# Antibody variants against a phage portal protein

The surface this antibody Fv covers, on a phage portal protein from a Bacillota bacterium, is built from helices and nearby loops. One helix presents a phenylalanine among acidic side chains. Close by lies a largely hydrophobic helical stretch that leads into a loop of mostly small residues.

Target sequence: MIQVAKDDVLKGLKKFKRLAKQDLLASSLTSNPDFWKAQAESRRQKYSELMELVEARGVDLAFETAAAEYAKLPLFDTQENVDPQLRGTQQALEMFFTLLGMGPEQMQFLRTSGTLATDSDGWQAEKAMEV

Starting Fv: VH: QVQLVQSGAEVKKPGSSVKVSCKASGYTFTDYPIHWVRQAPGQGLEWMGIINPLYGRTYYNQRFKGRVTITADESTSTAYMELSSLRSEDTAVYYCARNRSILFGFLYWGQGTLVTVSS VL: DIVMTQTPLSLSVTPGQPASISCRSSQSLSKNDYLALTHWYLQKPGQSPQLLIYKVSNRASGVPDRFSGSGSGTDFTLKISRVEAEDVGVYYCMQSSLESRTFGQGTKLEIK

Modelled complex:
């Protein structure tokens, strides 16, 4: 059913993390170094969190957690200035969804269809309540 | 425990509107979308639409052509489905439902609300 | 639009015997593999639907292990290894994606 291999996802996330580190190191060469430094660091941290979650809990739980976080992000169509940390987080989550074969239109629906469960502890509590 | 409790049965005339309520308890209301599904007598299930209560985002089955409006009231943890321009074929049991998560189906269902549309 | 077609529409089974219900989609559900999901529900007489199987083959909490789901592509199957009297009702498959949910027309299971 869900057919994306764990190792392929981890490989993709590792590549994105390396690219985010390269962007972090190159941020001083831009017209707005502080902004791009913050954005790149946010992407790098999010990729690390996703890799840990995929490694520990698998792709399905990582997706559910990421989708919940994505659904909580501010409505970008109502804000003109985006915090570079929020922008980096959004971009990292979207790159993760791309690894799962999602296009932009499917990502749009995550804000309607996504659950808003808060973290892995909430996921564990919800799973226990199923019994 | 998660519960979805719906308003009582209604009898309506063609051309009018009905608004069915679904009160959620046992979880944080804004954490999960609410779906609406209907079932005409002797017929199968038909998905009507979804609301995410956090920002009031909605998406509707096109078959209803703007006749359905789904809303949510965070202060009462209640979702509403309003169906306008009622026809006799809208006679059905209307359910609210909540998924377990995005990847899983509808785990929690309301008890259903019978709406009868008759002259 | 995806259409989910169930067969048979009606099934009469002697207690203790197996039952099998098929669900076919009009389009391959593996196109966007991660998000094209099939679920199964049982609606017992006079009750709301209840989730039996999610994501093709996973039993929901409290569902007996005599229920199993399988399938890929366009073809999905629900099996009951030994039908019991409490299994009477209408079985629905549902395809879900982020933007749509489509139910099959249902399969009525009766005890012979």
């Amino acid at each position: 059913m869900i057919q994306v291999a764990k190792d392929d996802v981890l490989k993709g996330l590792k590549k994105f993390k390396r690219l985010a580190k390269q962007d972090l190191l190159a941020s001083s060469l831009t017209s707005n170094p502080d902004f791009w430094k913050a954005q790149a660091e946010s992407r790098r941290q999010k990729y690390s969190e996703l890799m840990e979650l995929v490694e520990a809990r698998g792709v399905d739980l990582a997706f559910e957690t990421a989708a919940a976080e994505y659904a909580k992000l501010p409505l970008f169509d109502t804000q003109e200035n985006v915090d570079p940390q929020l922008r980096g987080t959004q971009q990292a989550l979207e790159m993760f969804f791309t690894l799962l074969g999602m296009g932009p239109e499917q990502m749009q629906f995550l804000r309607t269809s996504g659950t808003l469960a808060t973290d892995s502890d909430g996921w564990q509590a919800e799973k226990a309540m199923e019994v | 425990q998660v519960q979805l409790v719906q308003s009582g049965a209604e009898v309506k005339k063609p051309g009018s509107s009905v608004k069915v309520s679904c009160k959620a308890s046992g979880y944080t209301f804004t954490d999960y979308p609410i779906h609406w599904v209907r079932q005409a007598p002797g017929q199968g299930l038909e998905w009507m639409g979804i609301i995410n209560p956090l920002y009031g985002r909605t998406y509707y089955n096109q078959r209803f052509k703007g006749r359905v409006t789904i809303t949510a009231d965070e202060s009462t943890s209640t979702a509403y489905m309003e169906l306008s321009s009622l026809r006799s074929e809208d006679t059905a049991v209307y359910y609210c439902a909540r998924n377990r998560s995005i990847l899983f189906g509808f785990l929690y269902w309301g008890q259903g609300t019978l709406v009868t549309v008759s002259s | 639009d995806i259409v989910m077609t169930q067969t048979p529409l009606s099934l009469s089974v002697t207690p203790g015997q197996p039952a099998s219900i098929s669900c076919r989609s009009s389009q391959s559900l593996s196109k966007n593999d991660y998000l094209a999901l099939t679920h199964w529900y049982l609606q017992k007489p006079g009750q709301s639907p209840q989730l039996l199987i999610y994501k093709v083959s996973n039993r929901a909490s409290g569902v007996p292990d005599r229920f199993s789901g399988s399938g890929s592509g366009t073809d999905f199957t629900l099996k009951i290894s030994r039908v019991e009297a409490e299994d009477v009702g209408v079985y629905y498959c549902m395809q879900s994606s982020l933007e749509s949910r489509t139910f099959g027309q249902g399969t009525k299971l009766e005890i012979k």

Every structure here is a prediction, and every binding outcome is inferred from those models without measurement. Binder residues are marked VH or VL and numbered sequentially along each chain, while unmarked residues belong to the target. Each variant is compared with the parent, meaning the best design so far.

1. VH N52D is predicted to bind far worse, so the starting design remains the parent. In CDR-H2, the asparagine lightly brushes R111, T112, G114 and L116, whereas the variant cannot be placed reliably on the target. Aspartate is similar in size but adds a charge and lacks a side-chain hydrogen-bond donor, which suggests that this site prefers a neutral amide.

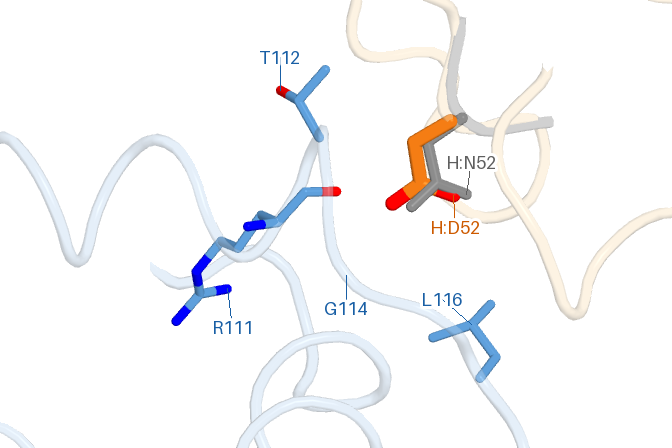
VH N52D is laid onto the parent's pose, with the old side chain gray, the new one orange and target residues R111, T112, G114 and L116 blue. Here and below, any dashes link polar atoms that lie close in one sampled model; a bond that most other predictions lack is treated as absent in the text.

2. VH T30F with VH R100K ranks higher and becomes the parent. VH position 30 only grazes L116 before and after, and VH position 100 trades faint contacts with T115, W123 and E126 for one with D119. The benefit may be indirect, since VH Y32 now meets A117, VH I102 meets S113, and VH N52 hydrogen-bonds to the G114 backbone. Neither swap can be credited alone.

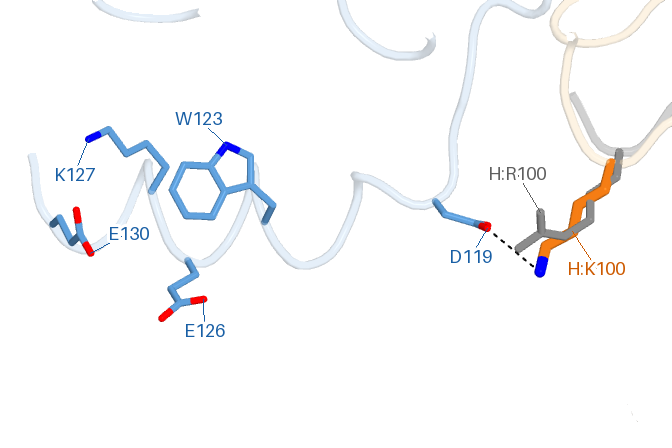
VH R100K is shown with target residues D119, W123 and E126.

3. VH D31H with VL L35D is expected to reduce affinity and is dropped. In the parent, VH D31 makes a backbone hydrogen bond with L116, and VL L35 rests against F63 and M102. The variant docks differently, with the histidine against F109 and G114 and the aspartate's backbone bonded to the target's R57. The cost of placing a charge on a hydrophobic patch is one plausible cause.

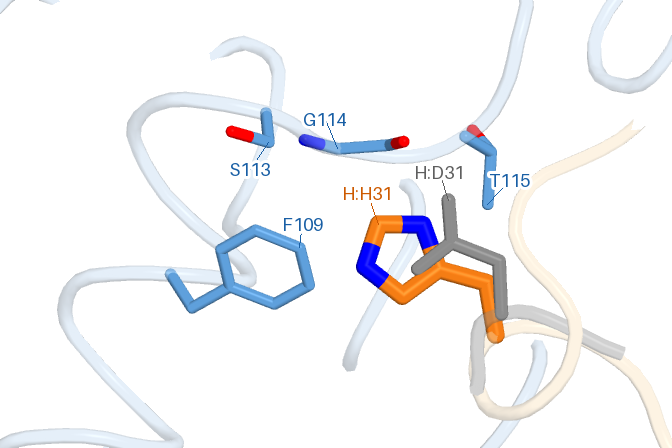
VH D31H appears near F109 and G114, with the parent laid onto the new pose.

4. Pairing VL Y34I with VL E99W is predicted to impair binding, and the parent stays. VL Y34 lies against V59, F63 and L100 and hydrogen-bonds to D60. Isoleucine touches I2, F63 and M102 but cannot form that bond. VL position 99 stays on F109, while the pose shifts and VH Y59 loses F109. Either swap could be responsible.

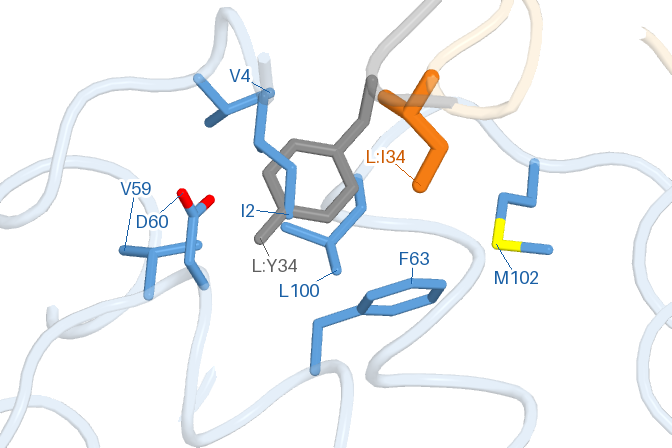
VL Y34I is drawn among I2, V59, D60, F63, L100 and M102.

5. VH K100V with VH L103V comes out behind in the prediction and is set aside. In CDR-H3, VH L103 spans D60, F63 and E64, but the shorter valine reaches only E64. VH position 100 remains peripheral. As the pose moves, VH S101 loses its hydrogen bond to E64 and VH I102 leaves F63, so leucine's reach may help seat the whole loop.

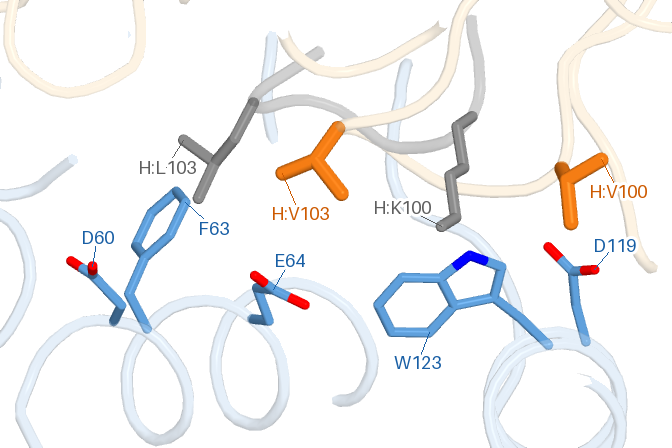
VH L103V and VH K100V are shown with D60, F63, E64, D119 and W123.

6. The variant carrying VH Y59K and VH L103M ranks lower and is not kept. Lysine still touches F109, and methionine keeps leucine's partners while adding I2, so the contacts offer no clear explanation. Flexible chains may fit these surfaces less snugly than an aromatic ring and a branched leucine.

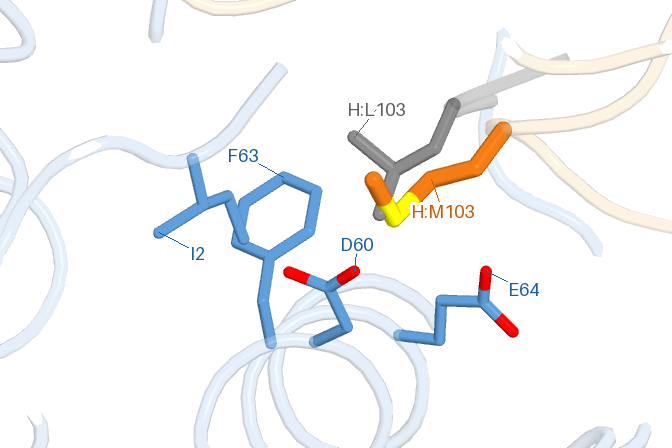
VH L103M is shown beside I2, D60, F63 and E64.

7. VH N99P with VL A36N ranks about level with the parent, which is retained. VH N99 only skims S113 and T115, and proline makes no lasting contact. VL position 36 has no consistent target partner in either form. Their small role at the interface probably explains the tolerance.

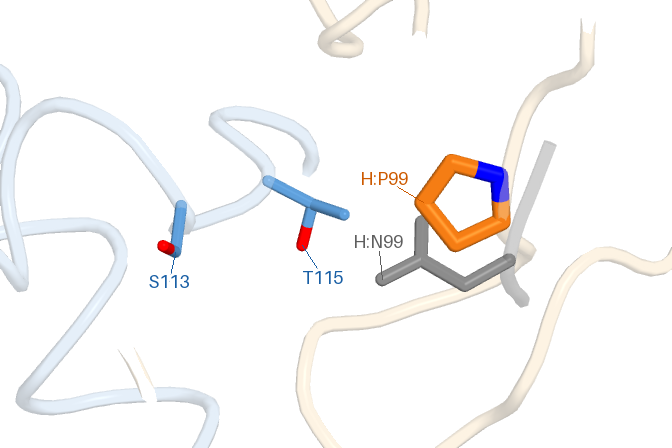
VH N99P is drawn with S113 and T115.

8. VH T58A with VH L103R is expected to reduce affinity sharply and is discarded. VH T58 has only a glancing contact with T112, while VH L103 sits against D60, F63 and E64, making the arginine the likelier culprit. The variant yields no trustworthy pose, so its new contacts cannot be read.

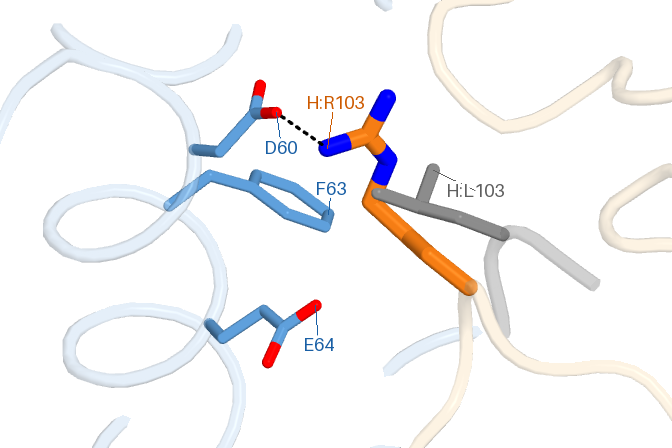
The site of VH L103R is shown with D60, F63 and E64.

9. VH L54Y is predicted to improve binding and is carried forward. Tyrosine keeps this CDR-H2 position on L116 and also reaches K72, so its longer ring plausibly bridges the target's loop and helix. There is a trade elsewhere: the VL S97 backbone gains a hydrogen bond to Q106, while VL L98 loses F109, L110 and its backbone bond to S113.

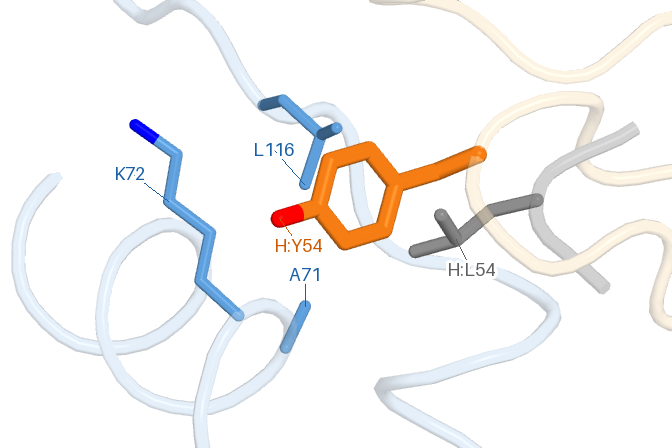
VH L54Y appears with A71, K72 and L116.

10. VH F104H with VL R101Y comes out ahead in the prediction, giving a new parent. In CDR-L3, VL position 101 exchanges a hydrogen bond to S113 for packing against F109, which VH I50 now contacts too. VH position 104 gives up W123 and only brushes E64. Better enclosure of F109 is a reasonable explanation, although the swaps are not tested separately.

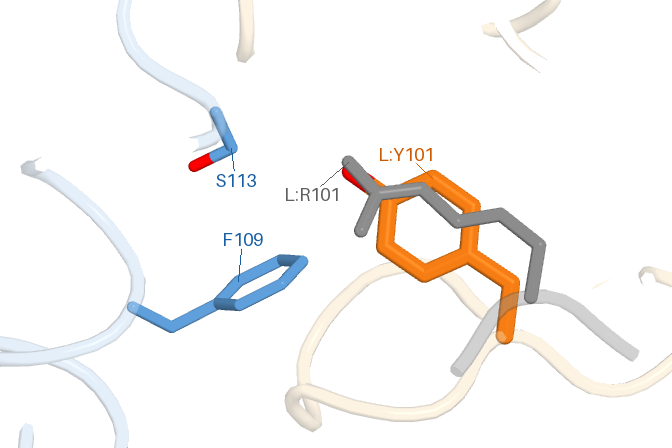
VL R101Y is shown with F109 and S113.

11. Combining VH L103R with VL Y34F is predicted to impair binding greatly, so the parent stands. Arginine forms a salt bridge with D60 and touches F63 but leaves E64. Phenylalanine keeps tyrosine's hydrophobic neighbors, yet lacks the hydroxyl that bonds to D60. The new charge pair apparently fails to make up for what is lost.

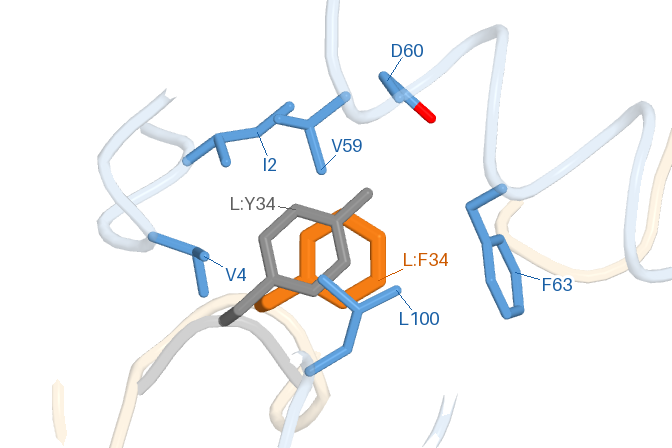
VL Y34F is drawn among V4, V59, D60, F63 and L100.

12. VH I50L with VL S57G is predicted to bind worse and is dropped. Leucine meets F109, T112 and S113 just as isoleucine does, and glycine loses only a faint touch on M1. These direct contacts explain little. The cost may lie in CDR-L1, where VL S30 loses its bond to the G101 backbone and VL L35 leaves F63 and L100.

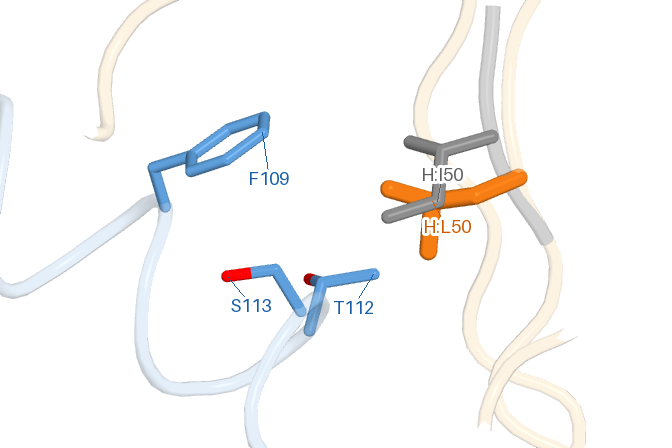
VH I50L is shown beside F109, T112 and S113.

13. VH L103P ranks far lower, leaving the parent in place. Proline keeps E64 but loses D60 and F63, and neighboring VH S101 lets go of E64. This lone swap shows that the position matters in the model. Proline probably both removes packing surface and constrains the CDR-H3 backbone.

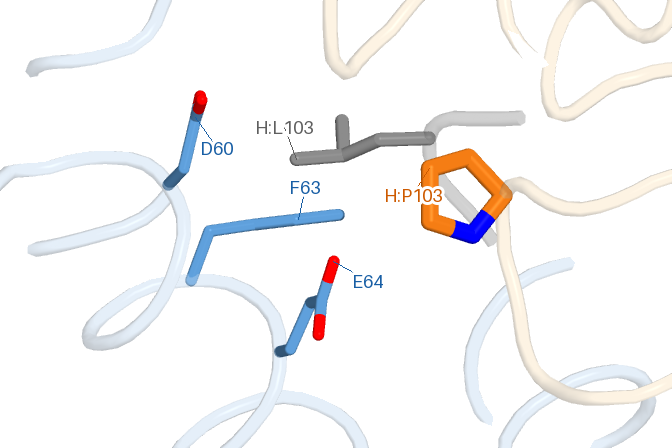
VH L103P is drawn with D60, F63 and E64.

14. VH I50W with VH R57L comes out far behind in the prediction and is not kept. Tryptophan retains F109 and S113 but loses T112. Leucine touches T112 but cannot replace arginine's hydrogen bonds to the A71 and R111 backbones. The pose shifts, and VH P33 leaves S113 and G114. Added bulk and lost bonds may outweigh any relief from removing a positive charge near R111.

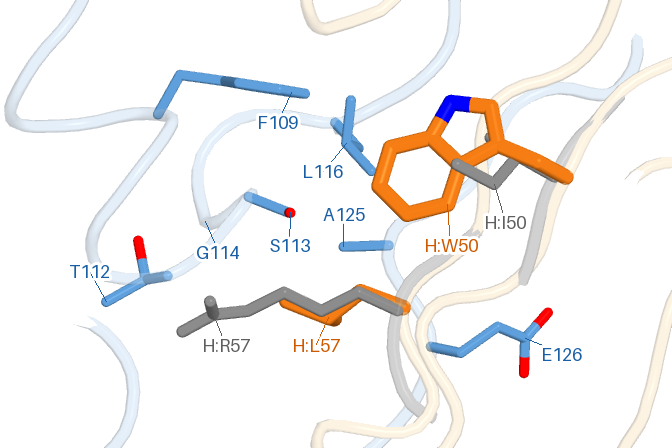
VH R57L and VH I50W appear with F109, T112, S113 and G114, the parent laid onto the new pose.

15. VH Y54Q with VH L103F is predicted to bind much worse and is set aside. Glutamine contacts K72 in place of L116. Phenylalanine keeps D60, F63 and E64, but VH I50 loses F109 and VH R57 loses its bond to the R111 backbone. Leaving L116, accommodating a larger ring on the helix, or both could account for the result.

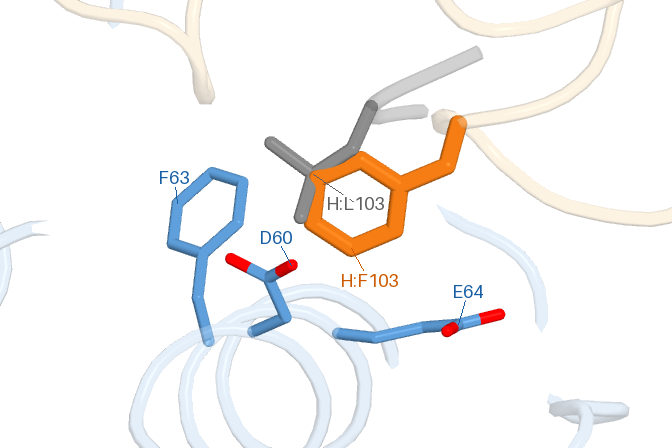
VH L103F is shown beside D60, F63 and E64.

16. Together, VH L103R and VL L35W are expected to reduce affinity, and the parent is unchanged. Arginine forms salt bridges with D60 and E64, and tryptophan adds G101 to the F63, L100 and M102 patch. These contacts look favorable and do not explain the outcome. The larger side chains may displace their neighbors, as VH S101 no longer packs against E64 and VL S30 loses its bond to G101.

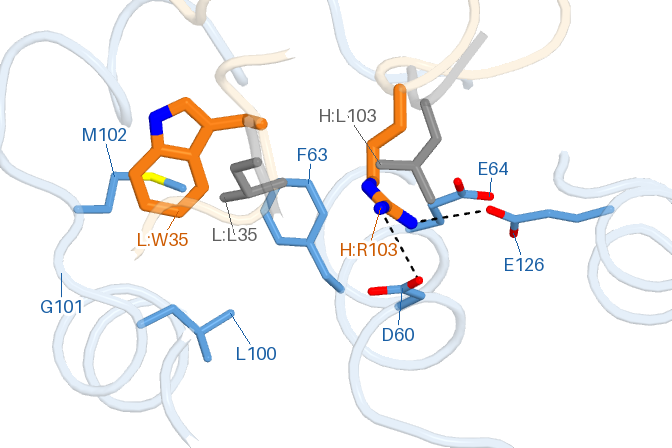
VL L35W and VH L103R are drawn with D60, F63, E64, L100, G101 and M102, the parent laid onto the new pose.

17. VH Y54R with VL Y34W ranks much lower and is discarded. Arginine, like glutamine earlier, meets K72 instead of L116. Tryptophan lies against V4, F63 and L100 but gives up V59 and the hydrogen bond to D60. Losing either tyrosine's contacts could contribute.

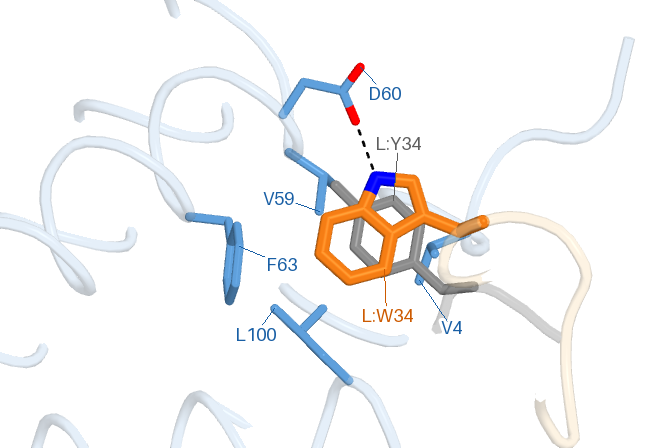
VL Y34W is shown among V4, V59, D60, F63 and L100.

The best design overall is variant 10, which carries VH T30F, VH L54Y, VH R100K, VH F104H and VL R101Y. It is predicted to bind far better than the start, with moderate confidence in the modelled interface.

Final Fv: VH: QVQLVQSGAEVKKPGSSVKVSCKASGYTFFDYPIHWVRQAPGQGLEWMGIINPYYGRTYYNQRFKGRVTITADESTSTAYMELSSLRSEDTAVYYCARNKSILHGFLYWGQGTLVTVSS VL: DIVMTQTPLSLSVTPGQPASISCRSSQSLSKNDYLALTHWYLQKPGQSPQLLIYKVSNRASGVPDRFSGSGSGTDFTLKISRVEAEDVGVYYCMQSSLESYTFGQGTKLEIK

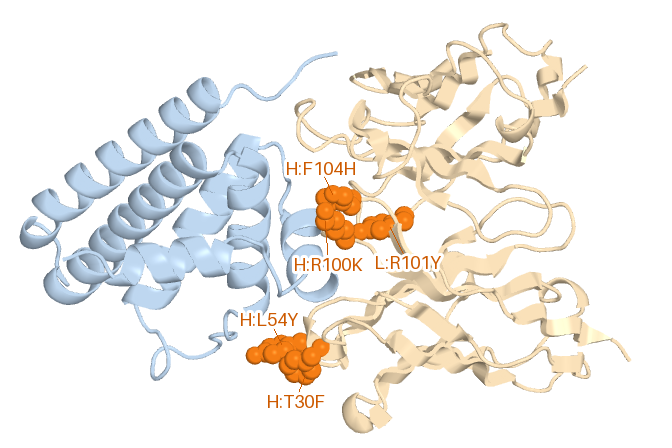
The whole final complex shows the target in pale blue and the binder in pale orange, with side chains that differ from the start as orange spheres.

On the helix bearing D60, F63 and E64, the predictions favor a medium-sized hydrophobic side chain with polar partners around it. VH L103 supplies the packing, VH S101 and VL Y34 hydrogen-bond to the acids, and VL K55 forms a salt bridge with D60. Alongside them, VL L35 covers F63, L100 and M102. Every variant replacing VH L103, VL Y34 or VL L35 ranks lower, though only VH L103P is tested alone.

From F109 through A117, the predictions favor tyrosines on hydrophobic side chains and hydrogen-bond donors facing exposed backbone. VH Y54 covers L116, while VH Y59 and VL Y101 join VH I50 around F109. VH N52 and VH R57 provide the backbone bonds.

The models argue most directly against aspartate at VH position 52 and proline at VH position 103. Paired swaps also caution against arginine at VH position 103 despite the nearby acids, extra bulk at VH position 50, and losing the hydroxyl of VL Y34. A new contact is best judged together with what its neighbors give up.